# A minibinder against a YopX domain protein

Our target is a YopX protein domain-containing protein from metagenomes, possibly just one domain of it: MNNIKFRQAIFLGDEFHHWHYWGFIDGAFIGPETNLSSTSEALKNSQMFTTLLDKNKARIYEGDKVKDWHNDYKAVVVEWDEGWSGFAPFINFTNHHQSDMTEVIGNIYESD

Our starting binder has 64 residues: MERKEITEKNGYRIVKDKDDPNTRLLIMPLESKDGKVNVLVVERDKSGRIISARLEEIDESELQ

Co-folded model of the target and the binder:
């Protein structure tokens, strides 16, 4: 229940402005922000919580950039993998892909 | 169901239908009352983007 979380990127014009966190927050459902976006746009700008925490106990969301020893410490974007129905690079949850040995270093919306 | 592949991961159920290009995620209930349960249903398209998210009330017997 606490694992059903999303974040929606909110833009002012073409620039990322802030996150709207939605889903089940503190036992209550909060919907996506639709005052500034249609429901369709809000959903397309939303990223799902993977249910995993990184080595610093930060929540790992879809769209985060992560690194660990498994990828030669190169940044990898956390993405939904349609074939595996899971979040790469964690889709198999092997010892090589343990999230508690990874680090979130950014995300696709807050880039340079 | 026999034409569908169901996988459970991290508190959600993933349903794929061979005749449906979209993936449904059935996220298990927040509360159960009077034999009913609220389920968040999220769908993704083939590219992995979220295309719908809705709360549904279903009978608990449908979760078997």
């Amino acid at each position: 229940m606490n694992n059903i979380k999303f974040r929606q990127a909110i833009f002012l014009g073409d620039e990322f402005h802030h996150w709207h966190y939605w889903g089940f927050i503190d036992g209550a459902f909060i919907g996506p922000e639709t005052n500034l976006s249609s429901t369709s746009e809000a959903l397309k700008n939303s990223q799902m919580f993977t249910t995993l925490l990184d080595k610093n106990k930060a929540r790992i969301y879809e769209g985060d950039k992560v690194k660990d020893w498994h990828n030669d410490y190169k940044a990898v974007v956390v993405e939904w993998d349609e074939g595996w129905s899971g979040f790469a690079p964690f889709i198999n949850f092997t010892n090589h892909h343990q999230s508690d040995m990874t680090e979130v270093i950014g995300n696709i919306y807050e880039s340079d | 169901m026999e034409r569908k592949e169901i996988t459970e991961k991290n508190g959600y159920r993933i349903v794929k239908d061979k005749d449906d290009p979209n993936t449904r995620l059935l996220i298990m209930p927040l509360e159960s009352k009077d034999g009913k349960v609220n389920v968040l249903v999220v769908e993704r398209d083939k590219s992995g983007r979220i295309i719908s998210a809705r709360l549904e009330e279903i009978d608990e017997s449908e979760l078997q």

The site on the target has a broad hydrophobic surface, including I4, F6, W22, F24, F29, L43, M48 and W80. Nearby are the acidic E62 and a loop running from E82 to W84, followed by S85. The binder meets this surface mainly with its strands.

Every structure here is computed, and every statement about binding is a prediction from a modelled interface, with nothing measured. Each step changes the best binder so far, which we call the incumbent, and is compared with it.

## Binder strands 1 and 3

We begin with I27Y. Once this change is made, the binder is predicted to grip the target about as tightly as before. The isoleucine on strand 3 rests against target I4, and the larger tyrosine reaches target M48 as well. Binder A53 also meets target W22, but the added contact brings no clear benefit, so we keep the starting design.

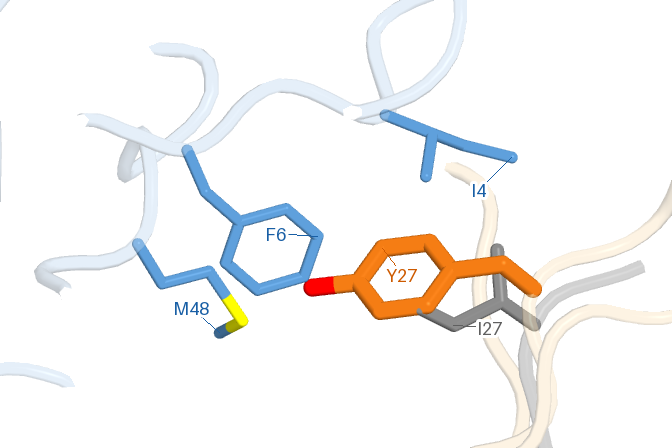
I27Y beside target I4, F6 and M48, with the old side chain gray, the new one orange and the target's residues blue. Only one of the repeated predictions is pictured each time, with dashes for its possible hydrogen bonds; only those that persist from model to model count as bonds in the text.

Given K9R/M28F, the model expects improved binding. The lysine at 9 hydrogen bonds to the backbone of target W84, and arginine, with its branched tip, adds the backbone of S85. The methionine at 28 only grazes target I4, whereas phenylalanine settles against I4, F6 and M48. Binder L26 also joins target M48 and W80, while binder K16 loses its hydrogen bonds to target E82 and S85. This step cannot divide the credit between the changes, and we carry both forward.

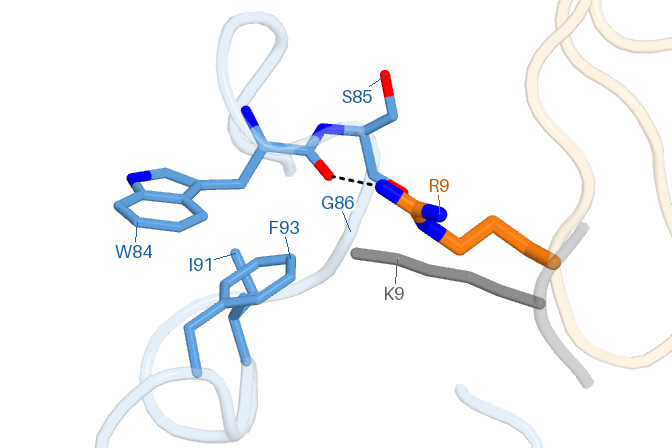
K9R with target W84, S85, G86, I91 and F93.

The R9I/G48K variant is predicted to bind less strongly. Isoleucine cannot make the arginine's hydrogen bonds and only brushes target S85. In a binder loop, G48 hardly reaches target E62, while the new lysine lies against target W80 and bonds to its backbone. The loss at 9 may outweigh that gain, though replacing a flexible glycine could also cost something. We keep neither change.

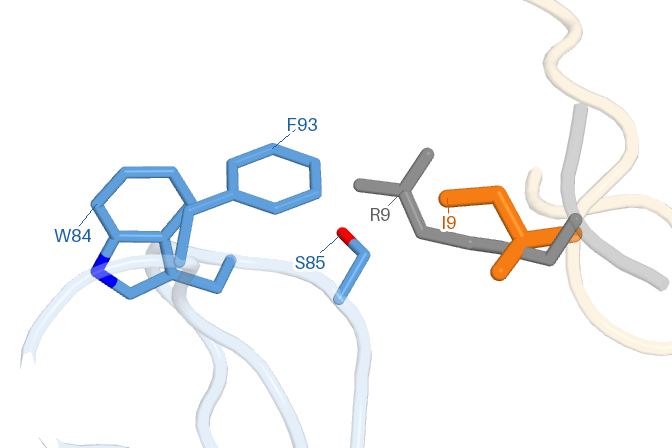
R9I near target W84, S85 and F93.

## Around target L43, M48 and F29

With I51L, we expect a looser grip than the incumbent's. This strand 5 residue is marginal either way: isoleucine skims target S40 and L43, and leucine only L43. Elsewhere, binder Y12 leaves target W80 and binder I50 leaves target S46. The direct contacts explain little, but β-branched isoleucine may support the strand better, and it stays.

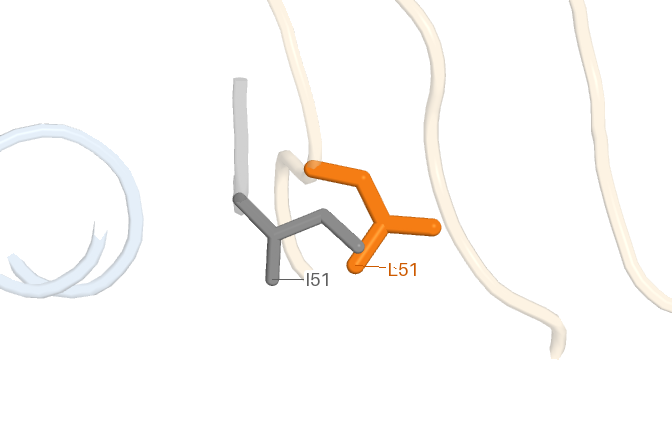
I51L, with no target residue close enough to be drawn.

For L26K, the model predicts diminished binding. Leucine on strand 3 nestles against target M48 and W80, while lysine finds no lasting partner. Binder F28 also loses target F6, and new contacts with target T51 and F24 do not compensate. A charged tip is presumably a poor match for this greasy patch, so we keep leucine.

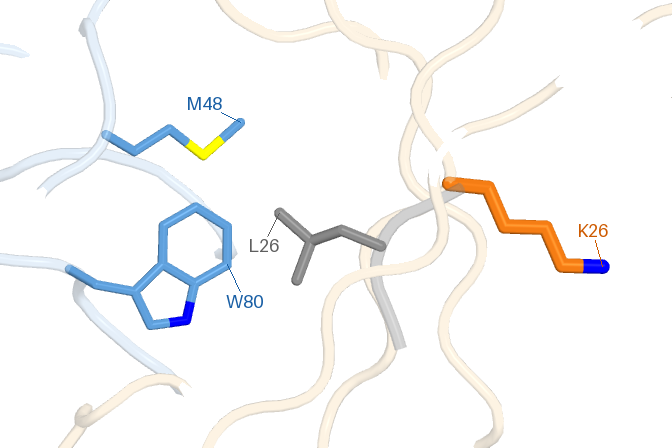
L26K beside target M48 and W80.

The L55R variant is expected to bind about as strongly as the incumbent. Both side chains lean on target F29 from strand 5, although binder L30 loses target F24 in the variant. Arginine's long stem and flat tip can lie along an aromatic ring, which may explain the tolerance. With nothing gained, we leave the change behind.

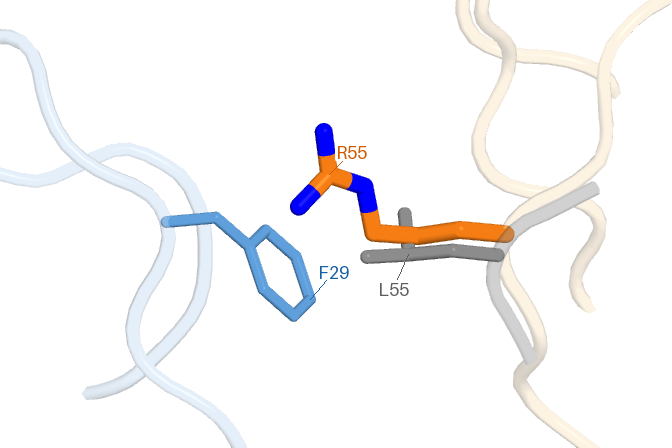
L55R next to target F29.

Once we make A53M, the predicted grip loosens. Alanine on strand 5 sits against target W22 and L43, and methionine extends to F6 as well. However, binder F28 loses target F6, and binder L40 loses target F29. The longer side chain seems to crowd its neighbours out of their contacts, so alanine stays.

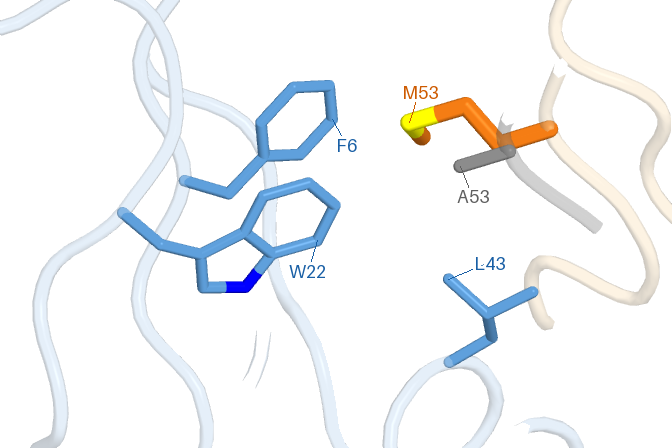
A53M among target F6, W22 and L43.

## Target E62, W80 and the neighbouring surface

Given R44M, the model expects greatly diminished binding. Arginine on strand 4 forms a salt bridge with target E62 and lies against W80. With methionine, the binder cannot be placed reliably, so we have no new contacts to read. Methionine offers a long nonpolar chain but no charge, which suggests that the salt bridge helps anchor the complex. We retain arginine.

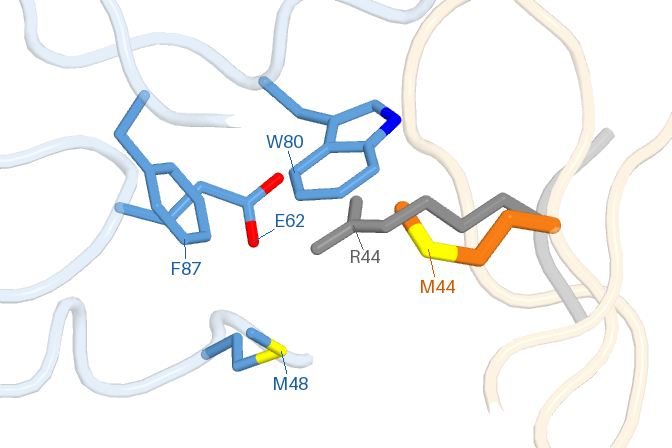
R44M laid onto the earlier design's pose, with target M48, E62, W80 and F87.

The F28I variant is predicted to bind more weakly. Phenylalanine spans target I4, F6 and M48, but isoleucine reaches only I4. Binder L26 also slips off target W80, and binder A53 off target W22. The shorter, branched side chain appears unable to fill the space, and the incumbent stands.

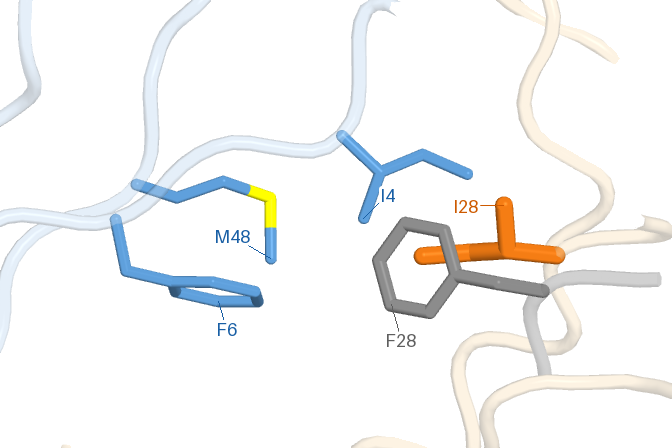
F28I with target I4, F6 and M48.

With R24M/R44Y, the binder is expected to hold far more loosely. In the incumbent, binder R24 lies against target E82 and forms a salt bridge with it, while binder R44 pairs with target E62. Both charges disappear, and the model finds no convincing arrangement. We cannot assign the blame, though losing R44 alone was already very costly. We discard the pair.

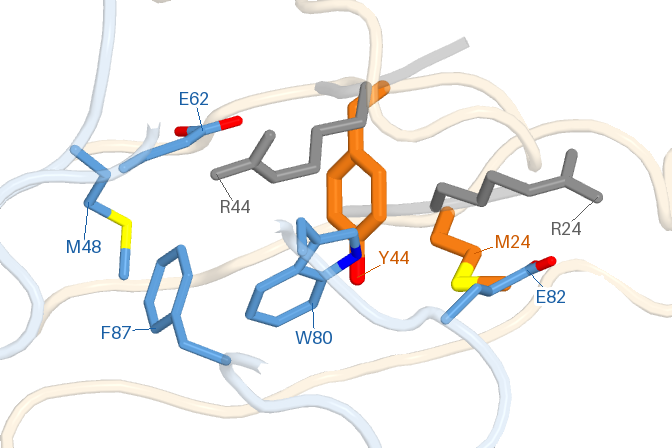
R24M/R44Y laid onto the earlier design's pose, with target M48, E62, W80, E82 and F87.

## The target's T51 and E82 loops

For N10S, the model expects essentially unaltered binding. The asparagine sits in a binder loop and only just reaches target T51, and the shorter serine makes no consistent contact. Binder Y12 leaves target W80 without evident cost. Position 10 looks peripheral, and we stay with the incumbent.

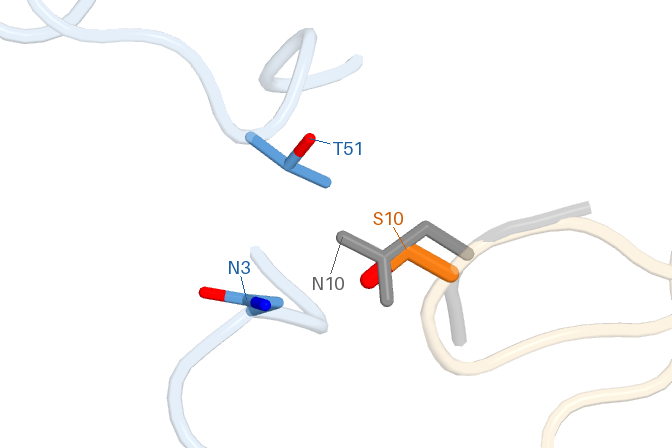
N10S near target N3 and T51.

The R24E variant is predicted to bind more strongly. We give up the arginine's salt bridge and place a like charge near target E82, which would ordinarily be unfavourable. But glutamate hydrogen bonds to target W80 and S85 and rests against W80. Meanwhile, binder K16 takes over the salt bridge to target E82 and bonds to its backbone. This new network plausibly outweighs the repulsion, and R24E joins the incumbent.

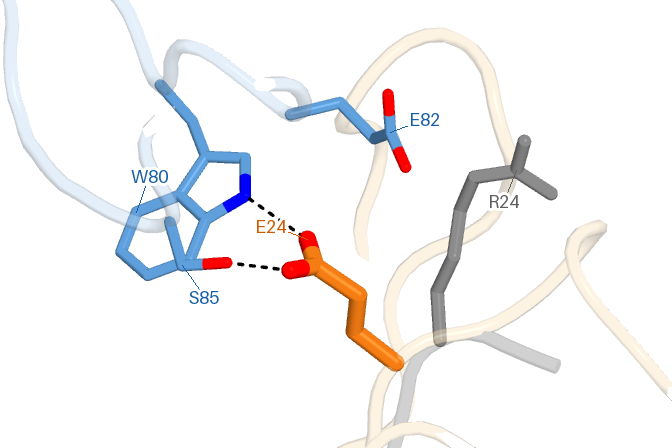
R24E among target W80, E82 and S85.

## The hydrophobic surface around target F6 and M48

Once F28V/L30R is made, the predicted grip is far looser. Binder F28 had covered target I4, F6 and M48, and binder L30 had touched target M1 and F24. The variant has no dependable modelled position. Shrinking one hydrophobic residue and charging the other could each do harm, and this step cannot separate them. Neither is kept.

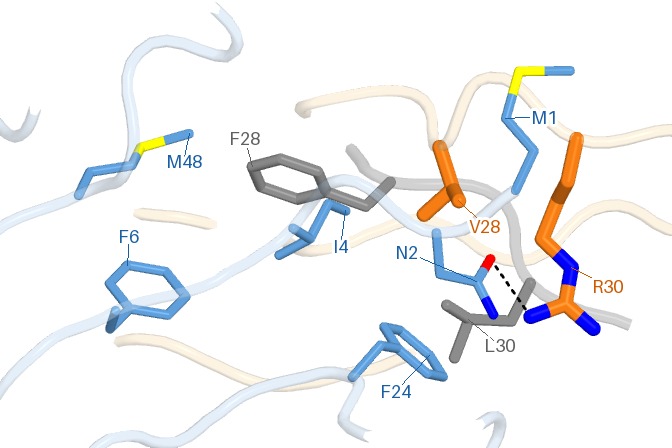
F28V/L30R with target M1, N2, I4, F6, F24 and M48.

Given F28M, which restores the starting residue, the model expects much diminished binding. Methionine still reaches target I4, F6 and M48, so its partners alone do not explain the drop. Binder L30 shifts from target M1 and F24 to I4, and binder A53 loses target W22. A rigid ring may organize this region better than a flexible chain does. We keep phenylalanine, which now looks important to the earlier K9R/M28F gain.

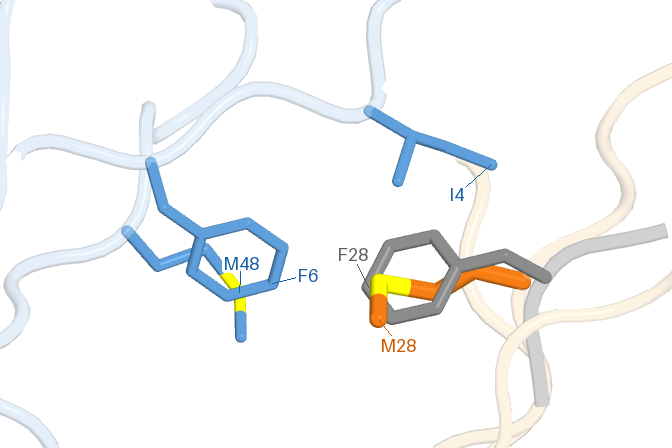
F28M beside target I4, F6 and M48.

The L40M variant is expected to bind less well. On strand 4, both leucine and methionine contact target F6 and F29, but with methionine present, binder F28 loses target F6. As with A53M, a longer side chain may be disturbing the fit around that ring. Leucine stays.

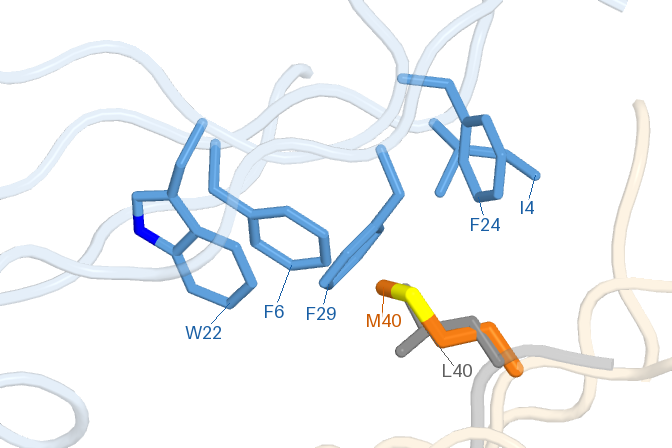
L40M among target I4, F6, W22, F24 and F29.

With Y12F, we expect a looser hold than the incumbent's. Either ring on strand 2 rests on target M48, and binder R9 even gains a contact with target F93. Tyrosine's hydroxyl evidently matters to the prediction, but the contacts do not show why. We keep tyrosine.

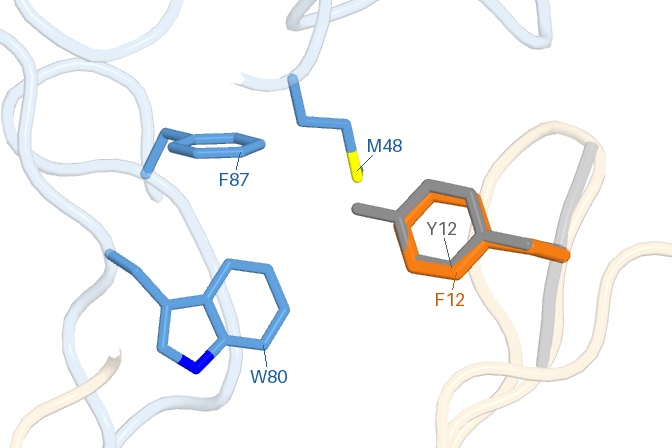
Y12F with target M48, W80 and F87.

For F28Y, the model predicts sharply diminished binding. Tyrosine keeps the phenylalanine's contacts with target I4 and M48 but loses F6. Binder I50 picks up target S46, which does not make up for it. The hydroxyl probably adds bulk and polarity where the surface accommodates neither, so phenylalanine remains.

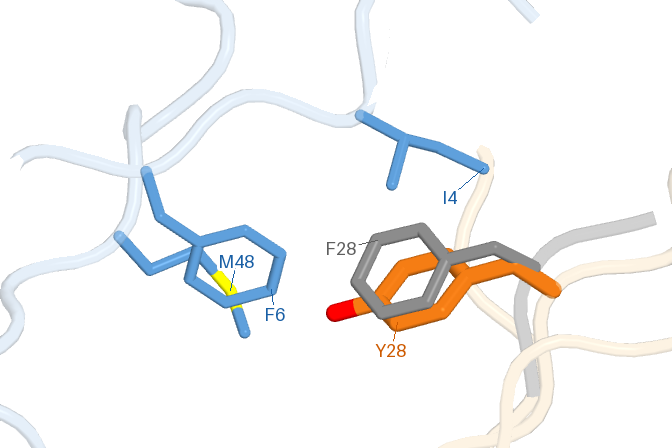
F28Y against target I4, F6 and M48.

## The rim near target L43 and F24

The T7I/I50M variant is predicted to bind about as strongly as the incumbent. On strand 1, threonine has no regular partner, and isoleucine merely grazes target S85. At loop position 50, methionine keeps target F6 but trades L43 for S46. Binder K16 also loses its salt bridge to target E82. The effects may be small or may cancel, and we adopt neither change.

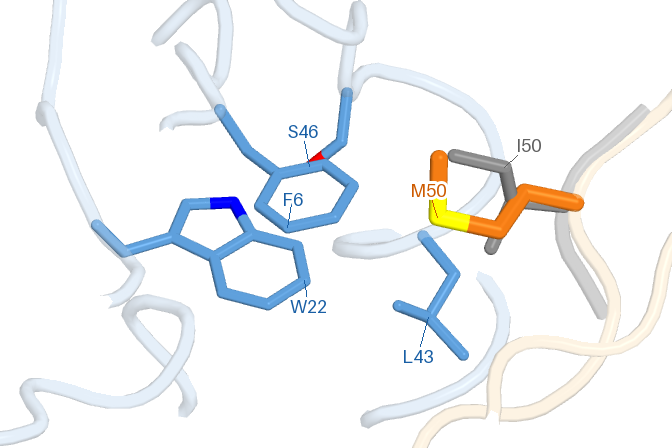
I50M with target F6, W22, L43 and S46.

Once L30M is made, the binder is predicted to grip more tightly than the incumbent does. Leucine on strand 3 touches target M1 and F24. Methionine keeps F24 and exchanges M1 for I4, beside binder F28. Its unbranched chain may fit this patch better, and I4 is plausibly a steadier partner than the very end of the target chain. We keep the change.

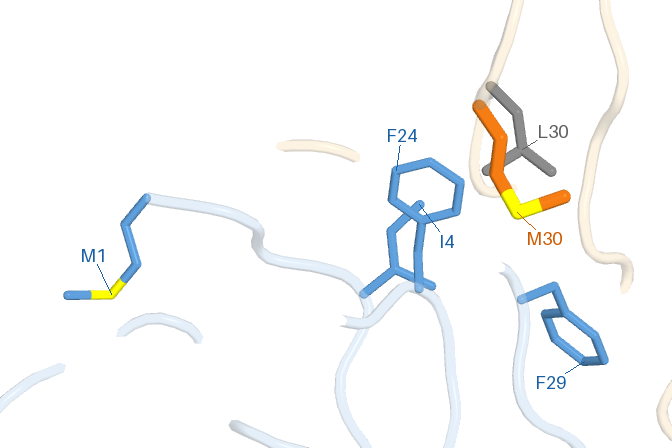
L30M among target M1, I4, F24 and F29.

## What the target wants

The best design carries K9R/R24E/M28F/L30M. Its interface is modelled with confidence, and it is predicted to bind far better than our starting point.

Its sequence is: MERKEITERNGYRIVKDKDDPNTELLIFPMESKDGKVNVLVVERDKSGRIISARLEEIDESELQ

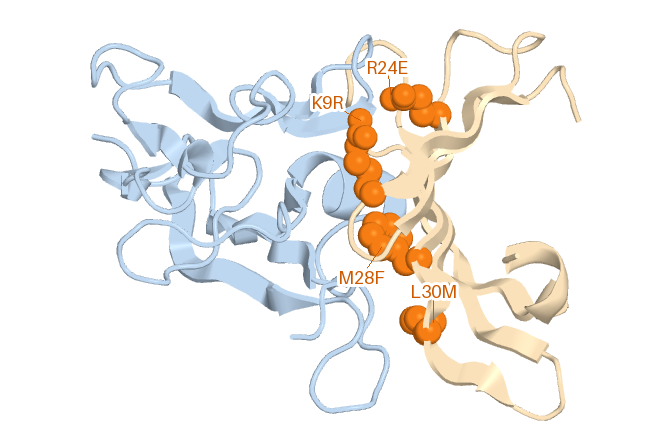
The whole final complex, with the target pale blue, the binder pale orange and the side chains that differ from the start as orange spheres.

The predictions favor a closely fitted hydrophobic core. Binder position 28 calls for phenylalanine against target I4, F6 and M48, since isoleucine, methionine and tyrosine all fall short. Around it, they favor binder L26 on target M48 and W80, Y12 on M48, M30 on I4 and F24, L40 on F6 and F29, and a small A53 beside W22.

Along the polar edge, they favor binder R44 paired with target E62, and binder E24 bonded to target W80 and S85, with binder K16 nearby to meet target E82. Binder R9 reaches the backbone of target W84 and S85, though its contribution is never isolated.

Binder positions 10, 27 and 55 tolerate the replacements tried. The predictions argue against removing the arginine at 44, putting lysine at 26, swapping isoleucine for leucine at 51, or lengthening 40 and 53 to methionine. On this surface, an added contact seems to help only when the neighbouring side chains still fit.